Mutations in a helical minibinder against the flagellar protein FliT

The site on FliT, a betaproteobacterial flagellar protein, posed a problem of mixed chemistry. Its helices presented aromatic and aliphatic side chains interspersed with acidic and basic ones, so a binder had to cover nonpolar surface while accommodating the charges beside it. The starting design was a 68-residue minibinder with two helices joined by a short loop.

Target sequence: MSNTLLHYYESIASSSKVMVCAAREGDWNEVFRVEEICSYLIAELNAVKEWESLTDQEEKRKRALLRSILADDAEIRNLKEPWLSRLSTWLGLPTPRSTTQAPYH

Starting binder sequence: SLERARRDAEALARLIRREEERFEELKEAVRETPDDEEFVELFEEVVESFEESNEEALEAAERILREA

All structures were computed and all binding outcomes were predictions drawn from those modeled interfaces, with nothing measured. Each candidate was made from, and compared with, the best design up to that point, called the baseline. Mutations always refer to the binder.

Candidate 1. According to the model, L15M likely diminished binding. Leu15, in the binder's first helix, had rested against the target's Trp28, Val31, Phe32 and Glu35. With methionine, the complex could not be placed reliably. A flexible, unbranched chain may have suited this largely nonpolar patch less well than leucine.

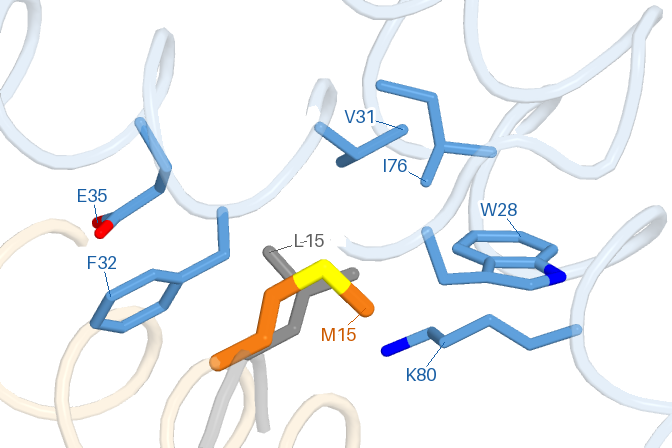
L15M near target Trp28, Val31, Phe32 and Glu35, with the old side chain in gray, the new one in orange and target residues in blue. These views use one predicted model apiece and draw its polar contacts as dashes; a bond that most other predictions lack is treated as absent in the text.

Candidate 2. The predicted effect of L15I/A29L was to leave binding about as it was, and the baseline stood. Ile15 kept the contacts with target Trp28, Val31 and Phe32, losing that with Glu35, which suggested that another branched aliphatic residue could serve. Ala29, later in the same helix, had lain against target Leu45 and made a backbone hydrogen bond to Asn46, whereas Leu29 only grazed these and nearby residues.

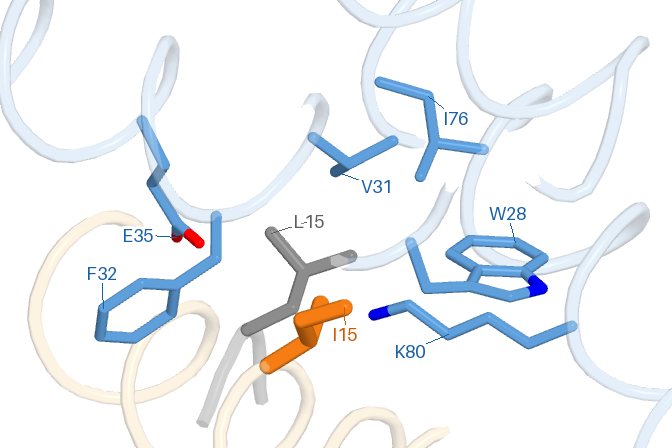
L15I near target Trp28, Val31, Phe32 and Glu35.

Candidate 3. Grafting L2M/E19A onto the baseline loosened its predicted grip on the target. Near the binder's N-terminus, Leu2 had contacted target Trp90, while the binder's Glu19 had formed a salt bridge with target Lys80. No dependable binding arrangement emerged. Alanine could not maintain that charge pair, but this candidate alone could not separate the two mutations.

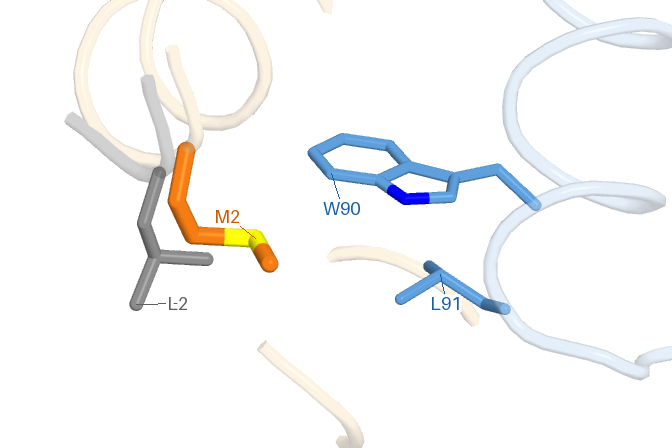
L2M near target Trp90 and Leu91.

Candidate 4. The model indicated that E19N likely weakened binding. The position of the binder on the target again became uncertain. Asparagine is polar but neutral and cannot replace the salt bridge from Glu19 to target Lys80. Together with the alanine variant, this pointed to a need for negative charge at binder position 19.

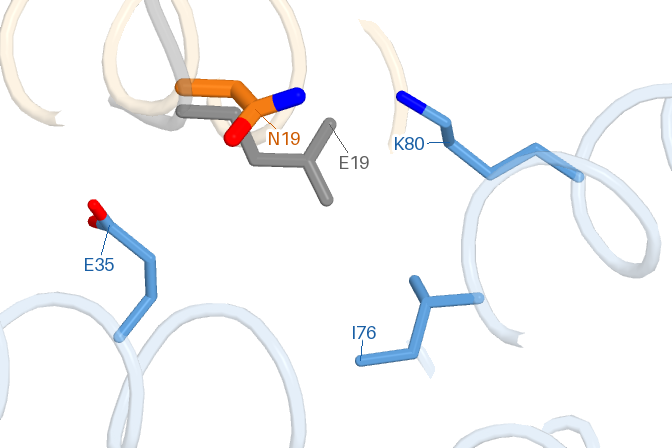
E19N near target Glu35, Ile76 and Lys80.

Candidate 5. The computed effect of L12K/A29D was to weaken binding. The binder's Leu12 had nestled among target Trp28, Lys80 and Leu84, and its Ala29 had adjoined target Leu45. Both mutations put charge where a nonpolar side chain had been, and the model found no reliable arrangement of the complex. Either or both could have been responsible.

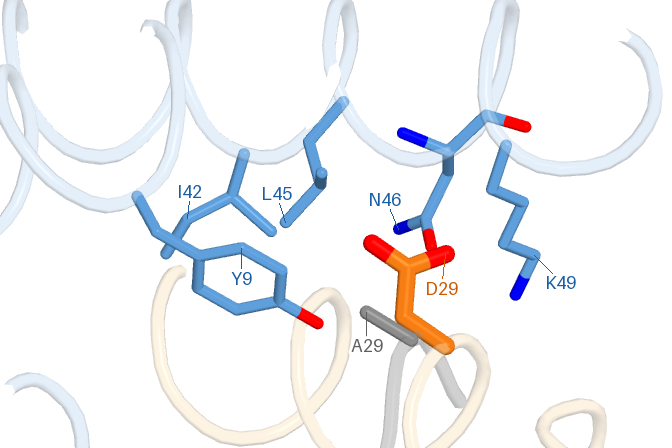
A29D, with the variant laid onto the earlier design's pose, near target Tyr9, Ile42, Leu45 and Asn46.

Candidate 6. Introducing E32R greatly improved the predicted grip, and this design became the baseline. Glu32, near the end of the first helix, had paired with target Lys49 but also lay close to the like-charged Glu50. Arg32 instead hydrogen-bonded to the backbone of target Leu45, Asn46 and Val48 and lay against Asn46 and Trp51. Its long side chain carries several donors suited to backbone carbonyls, which, along with relief of repulsion, probably explained the gain. Farther away, the binder's Asp8 gained a salt bridge with target Arg86.

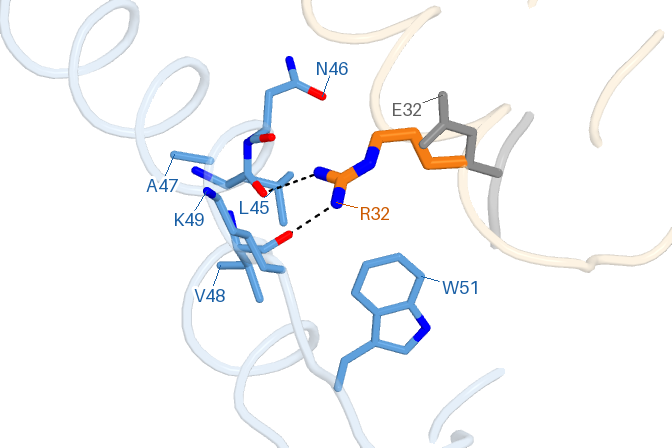
E32R near target Leu45, Asn46, Val48, Lys49 and Trp51.

Candidate 7. By the model's account, R18K likely had no effect on binding, and it was not retained. Lys18, midway along the first helix, still touched target Glu35 but lacked the salt bridge that Arg18 had made with it. That pairing appeared dispensable.

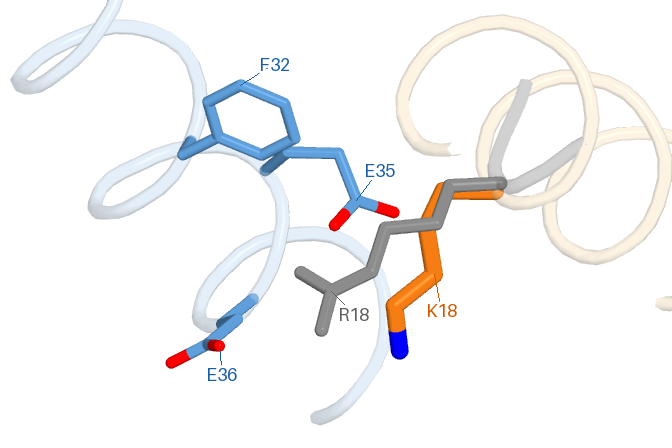
R18K near target Phe32, Glu35 and Glu36.

Candidate 8. The expected effect of S1A/P34N was to strengthen binding, and both mutations were carried into the new baseline. Ser1 had merely brushed target Trp90, and Ala1 made no persistent contact. In the binder's loop, Pro34 had only skimmed target Glu59 and Lys62, whereas Asn34 hydrogen-bonded to Lys62. An amide oxygen is a suitable acceptor for lysine, making this a plausible source of the gain, although the mutations were not tested separately.

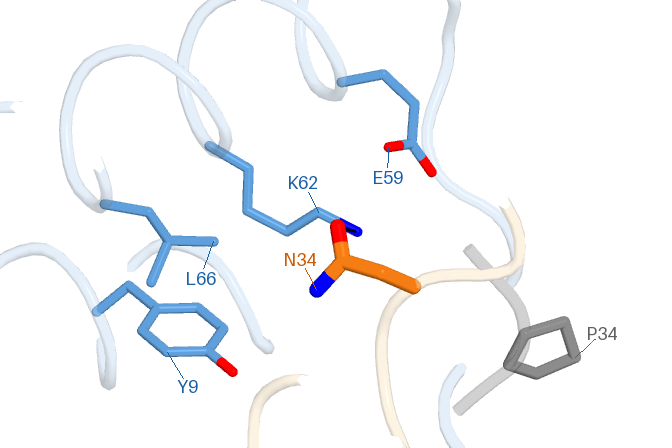
P34N, with the old binder laid onto the new pose, near target Tyr9, Glu59, Lys62 and Leu66.

Candidate 9. Adding I64A to the baseline left its modeled grip essentially unchanged, and the mutation was not kept. Ile64, late in the second helix, had covered target Leu87, Trp90 and Leu91, while the smaller Ala64 reached only Leu91. The binder's Glu25 gained a hydrogen bond to target Asn46. Full coverage of the nonpolar patch from position 64 seemed unnecessary.

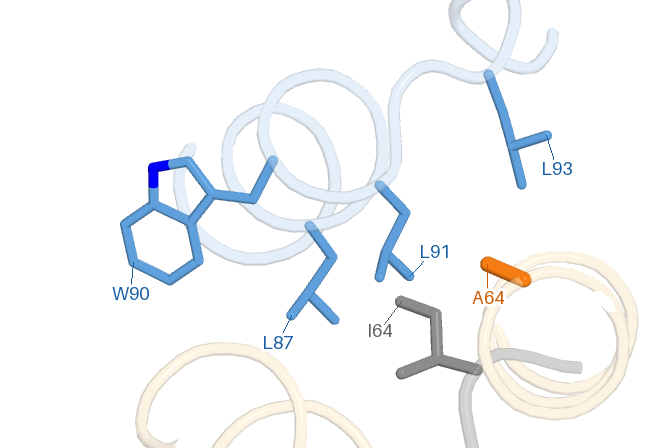
I64A near target Leu87, Trp90 and Leu91.

Candidate 10. The calculations suggested that F50R likely diminished binding. Phe50, in the middle of the second helix, had lain across target Leu70, Asp73, Ala74 and Arg77. Arg50 formed a salt bridge with Asp73 and a hydrogen bond to the Leu70 backbone, but brought positive charge close to Arg77. The binder's Arg22 also lost its own salt bridge to Asp73. The new polar contacts probably did not offset the repulsion and the lost aromatic surface.

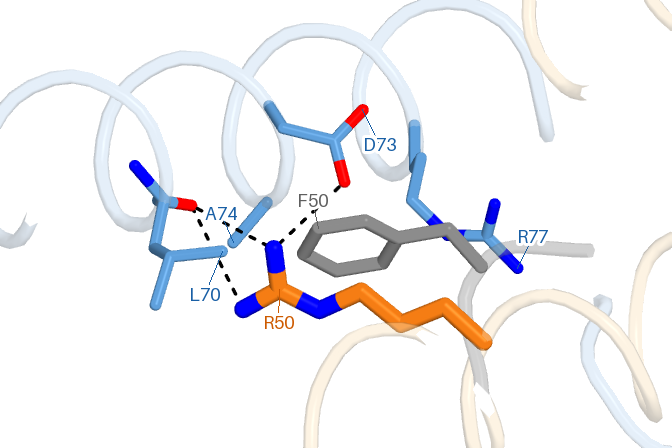
F50R near target Leu70, Asp73, Ala74 and Arg77.

Candidate 11. R18A was predicted to leave binding much as it was, and the baseline stood. In this baseline, Arg18 had contacted target Phe32, Glu35 and Glu36, forming a salt bridge with Glu36. Ala18 retained only the Phe32 contact. As with lysine, losing the charge pair cost little, perhaps because water competes well for such pairs.

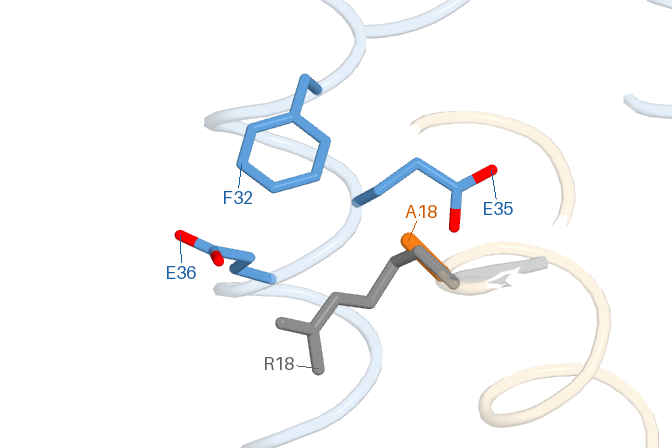
R18A near target Phe32, Glu35 and Glu36.

Candidate 12. Grafting L2M/A61V onto the baseline made no appreciable difference to its predicted grip, and neither mutation was kept. Met2 contacted target Leu91 where Leu2 had contacted Trp90. In the second helix, Ala61 had grazed target Leu87, and Val61 grazed Leu84. Both positions stayed nonpolar. The tolerance of Met2, though in a different background, suggested that E19A had been the more damaging mutation in candidate 3.

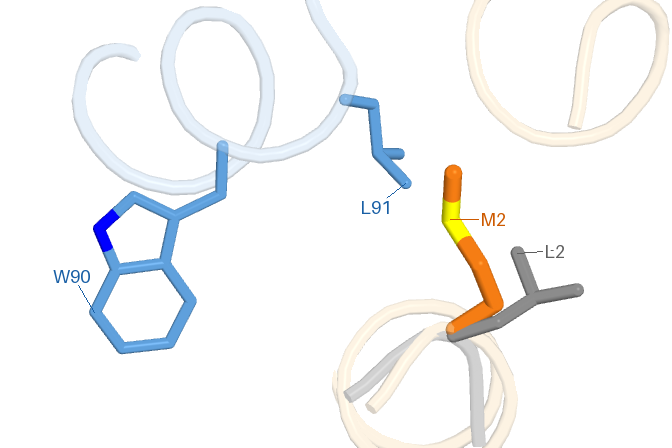
L2M near target Trp90 and Leu91.

Candidate 13. According to the model, N34M likely diminished binding by a large margin. The loop residue Asn34 had hydrogen-bonded to target Lys62, whereas Met34 made only glancing contact with Lys62 and Leu66. Methionine is a poor hydrogen-bond acceptor, so the result supported a role for the asparagine amide.

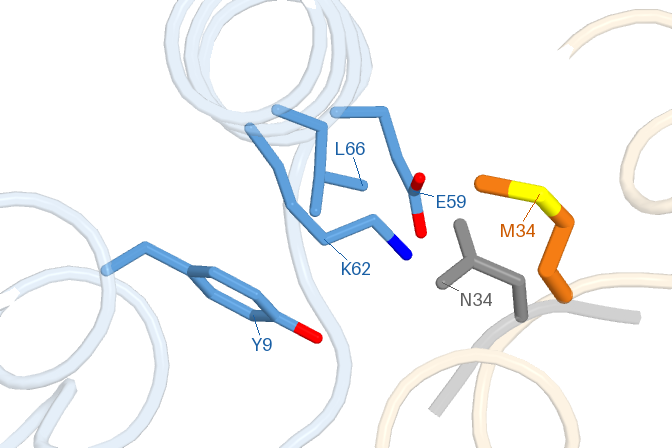
N34M near target Tyr9, Glu59, Lys62 and Leu66.

Candidate 14. The predicted effect of N34P/S49R was to weaken binding severely. Restoring proline to the loop removed the hydrogen bond from position 34 to target Lys62, although the binder's Asp35 gained a salt bridge with Lys62 while approaching the like-charged Glu59. In the second helix, Ser49 had lightly touched target Arg77, and Arg49 made no lasting contact. The outcome agreed with a preference for Asn34, but a cost from Arg49 could not be excluded.

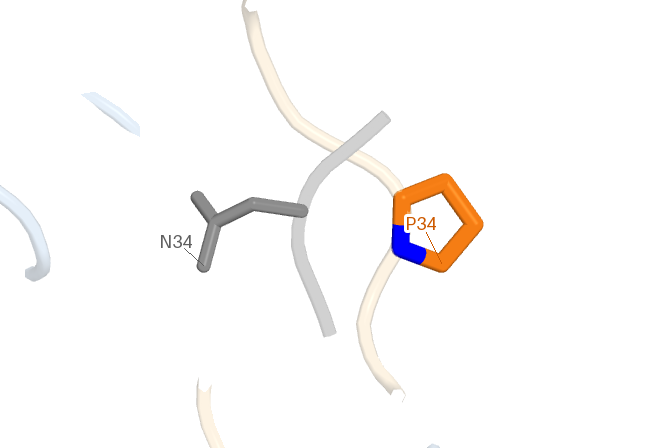
N34P, with the old binder laid onto the new pose and no target residue close enough to be drawn.

Candidate 15. Introducing T33Q greatly loosened the baseline's computed grip. Thr33, at the end of the first helix, had contacted target Leu5, hydrogen-bonded to Tyr9 and made a backbone hydrogen bond to Lys62. Gln33 preserved all of these and also reached target Trp51 and the Leu45 backbone. These contacts did not explain the loss, though the longer, more flexible side chain may have been harder to accommodate.

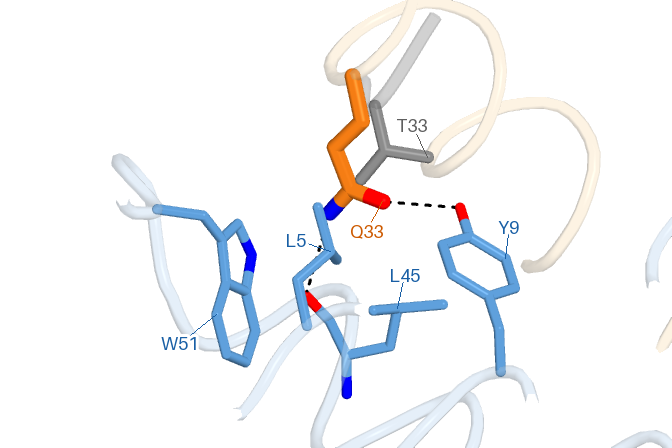
T33Q near target Leu5, Tyr9, Leu45 and Trp51.

Candidate 16. The model indicated that L26I likely had no effect on binding, and it was not adopted. Leucine and isoleucine at this first-helix position both rested against target Ile42. That contact apparently accepted either shape of branched nonpolar side chain.

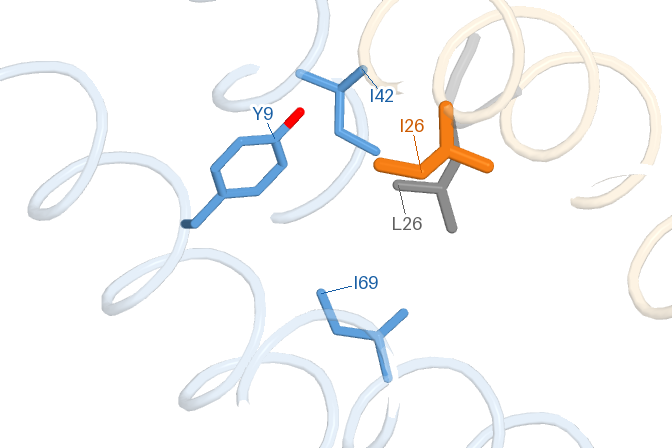
L26I near target Tyr9, Ile42 and Ile69.

Candidate 17. The modeled effect of E19D/R32K was to weaken binding. Asp19 kept the salt bridge to target Lys80 and remained near the like-charged Glu35, but no longer rested against it. Lys32 hydrogen-bonded to the backbone of target Asn46, yet lost the bond to Val48 and the packing against Asn46 that Arg32 had provided. Since both mutations conserved charge, side-chain reach or hydrogen-bond geometry probably mattered, though neither could be blamed alone.

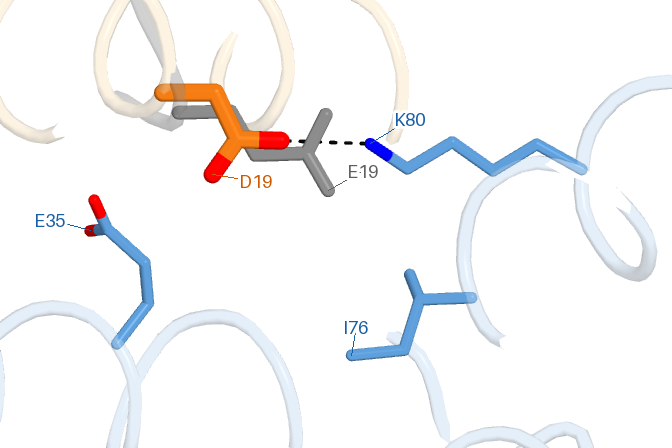
E19D near target Glu35, Ile76 and Lys80.

Candidate 18. Placing A29E in the baseline sharply loosened its predicted grip. Glu29 still contacted target Leu45 but lost the backbone hydrogen bonds that Ala29 had made to target Tyr9 and Asn46. Leucine had been tolerated here in an earlier double mutant, while the aspartate-containing candidate had fared worse. An acidic group beside Leu45 therefore seemed a likelier problem than size alone.

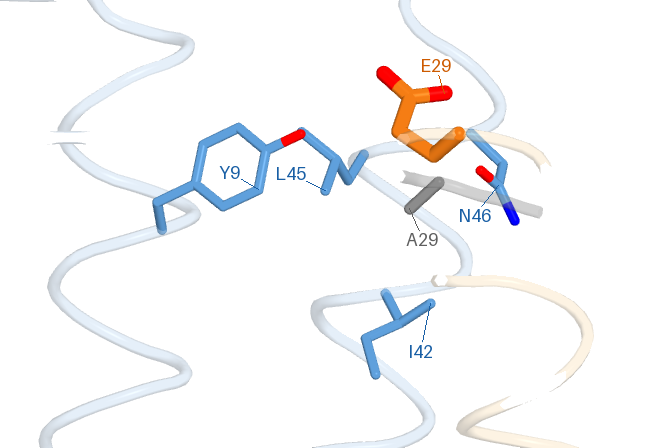
A29E near target Tyr9, Ile42, Leu45 and Asn46.

The best design overall was candidate 8, which carried S1A/E32R/P34N relative to the start. It was predicted to bind far better than the starting design, and its interface was modeled with confidence.

Final binder sequence: ALERARRDAEALARLIRREEERFEELKEAVRRTNDDEEFVELFEEVVESFEESNEEALEAAERILREA

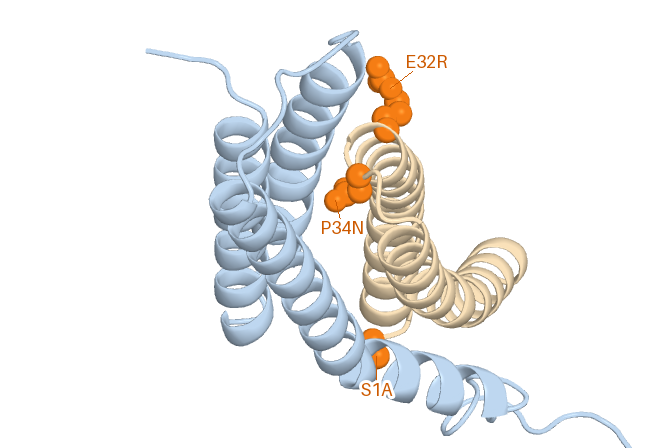
The final complex, with the target in pale blue, the binder in pale orange and the side chains that differ from the start as orange spheres.

The predictions favored precise polar contacts around the end of the binder's first helix and its loop: arginine at position 32 to donate hydrogen bonds to the target backbone around Asn46 and Val48, threonine at 33 beside target Leu5 and Tyr9, and asparagine at 34 for target Lys62. Elsewhere they favored glutamate at binder position 19 opposite target Lys80, an uncharged residue such as alanine at 29 beside Leu45, branched aliphatic residues at 15 near Trp28 and at 26 against Ile42, and phenylalanine at 50 across Leu70 and Ala74. Binder positions 2, 18, 61 and 64 tolerated the substitutions tried, apart from the unresolved case of L2M/E19A.

The changes to avoid, on these predictions, were an acidic residue at binder position 29, loss of the charge at 19 or of the amide at 34, methionine at 15, glutamine at 33, and arginine at 50 beside target Arg77. Neither conserving charge nor adding contacts was enough to ensure that predicted binding held up.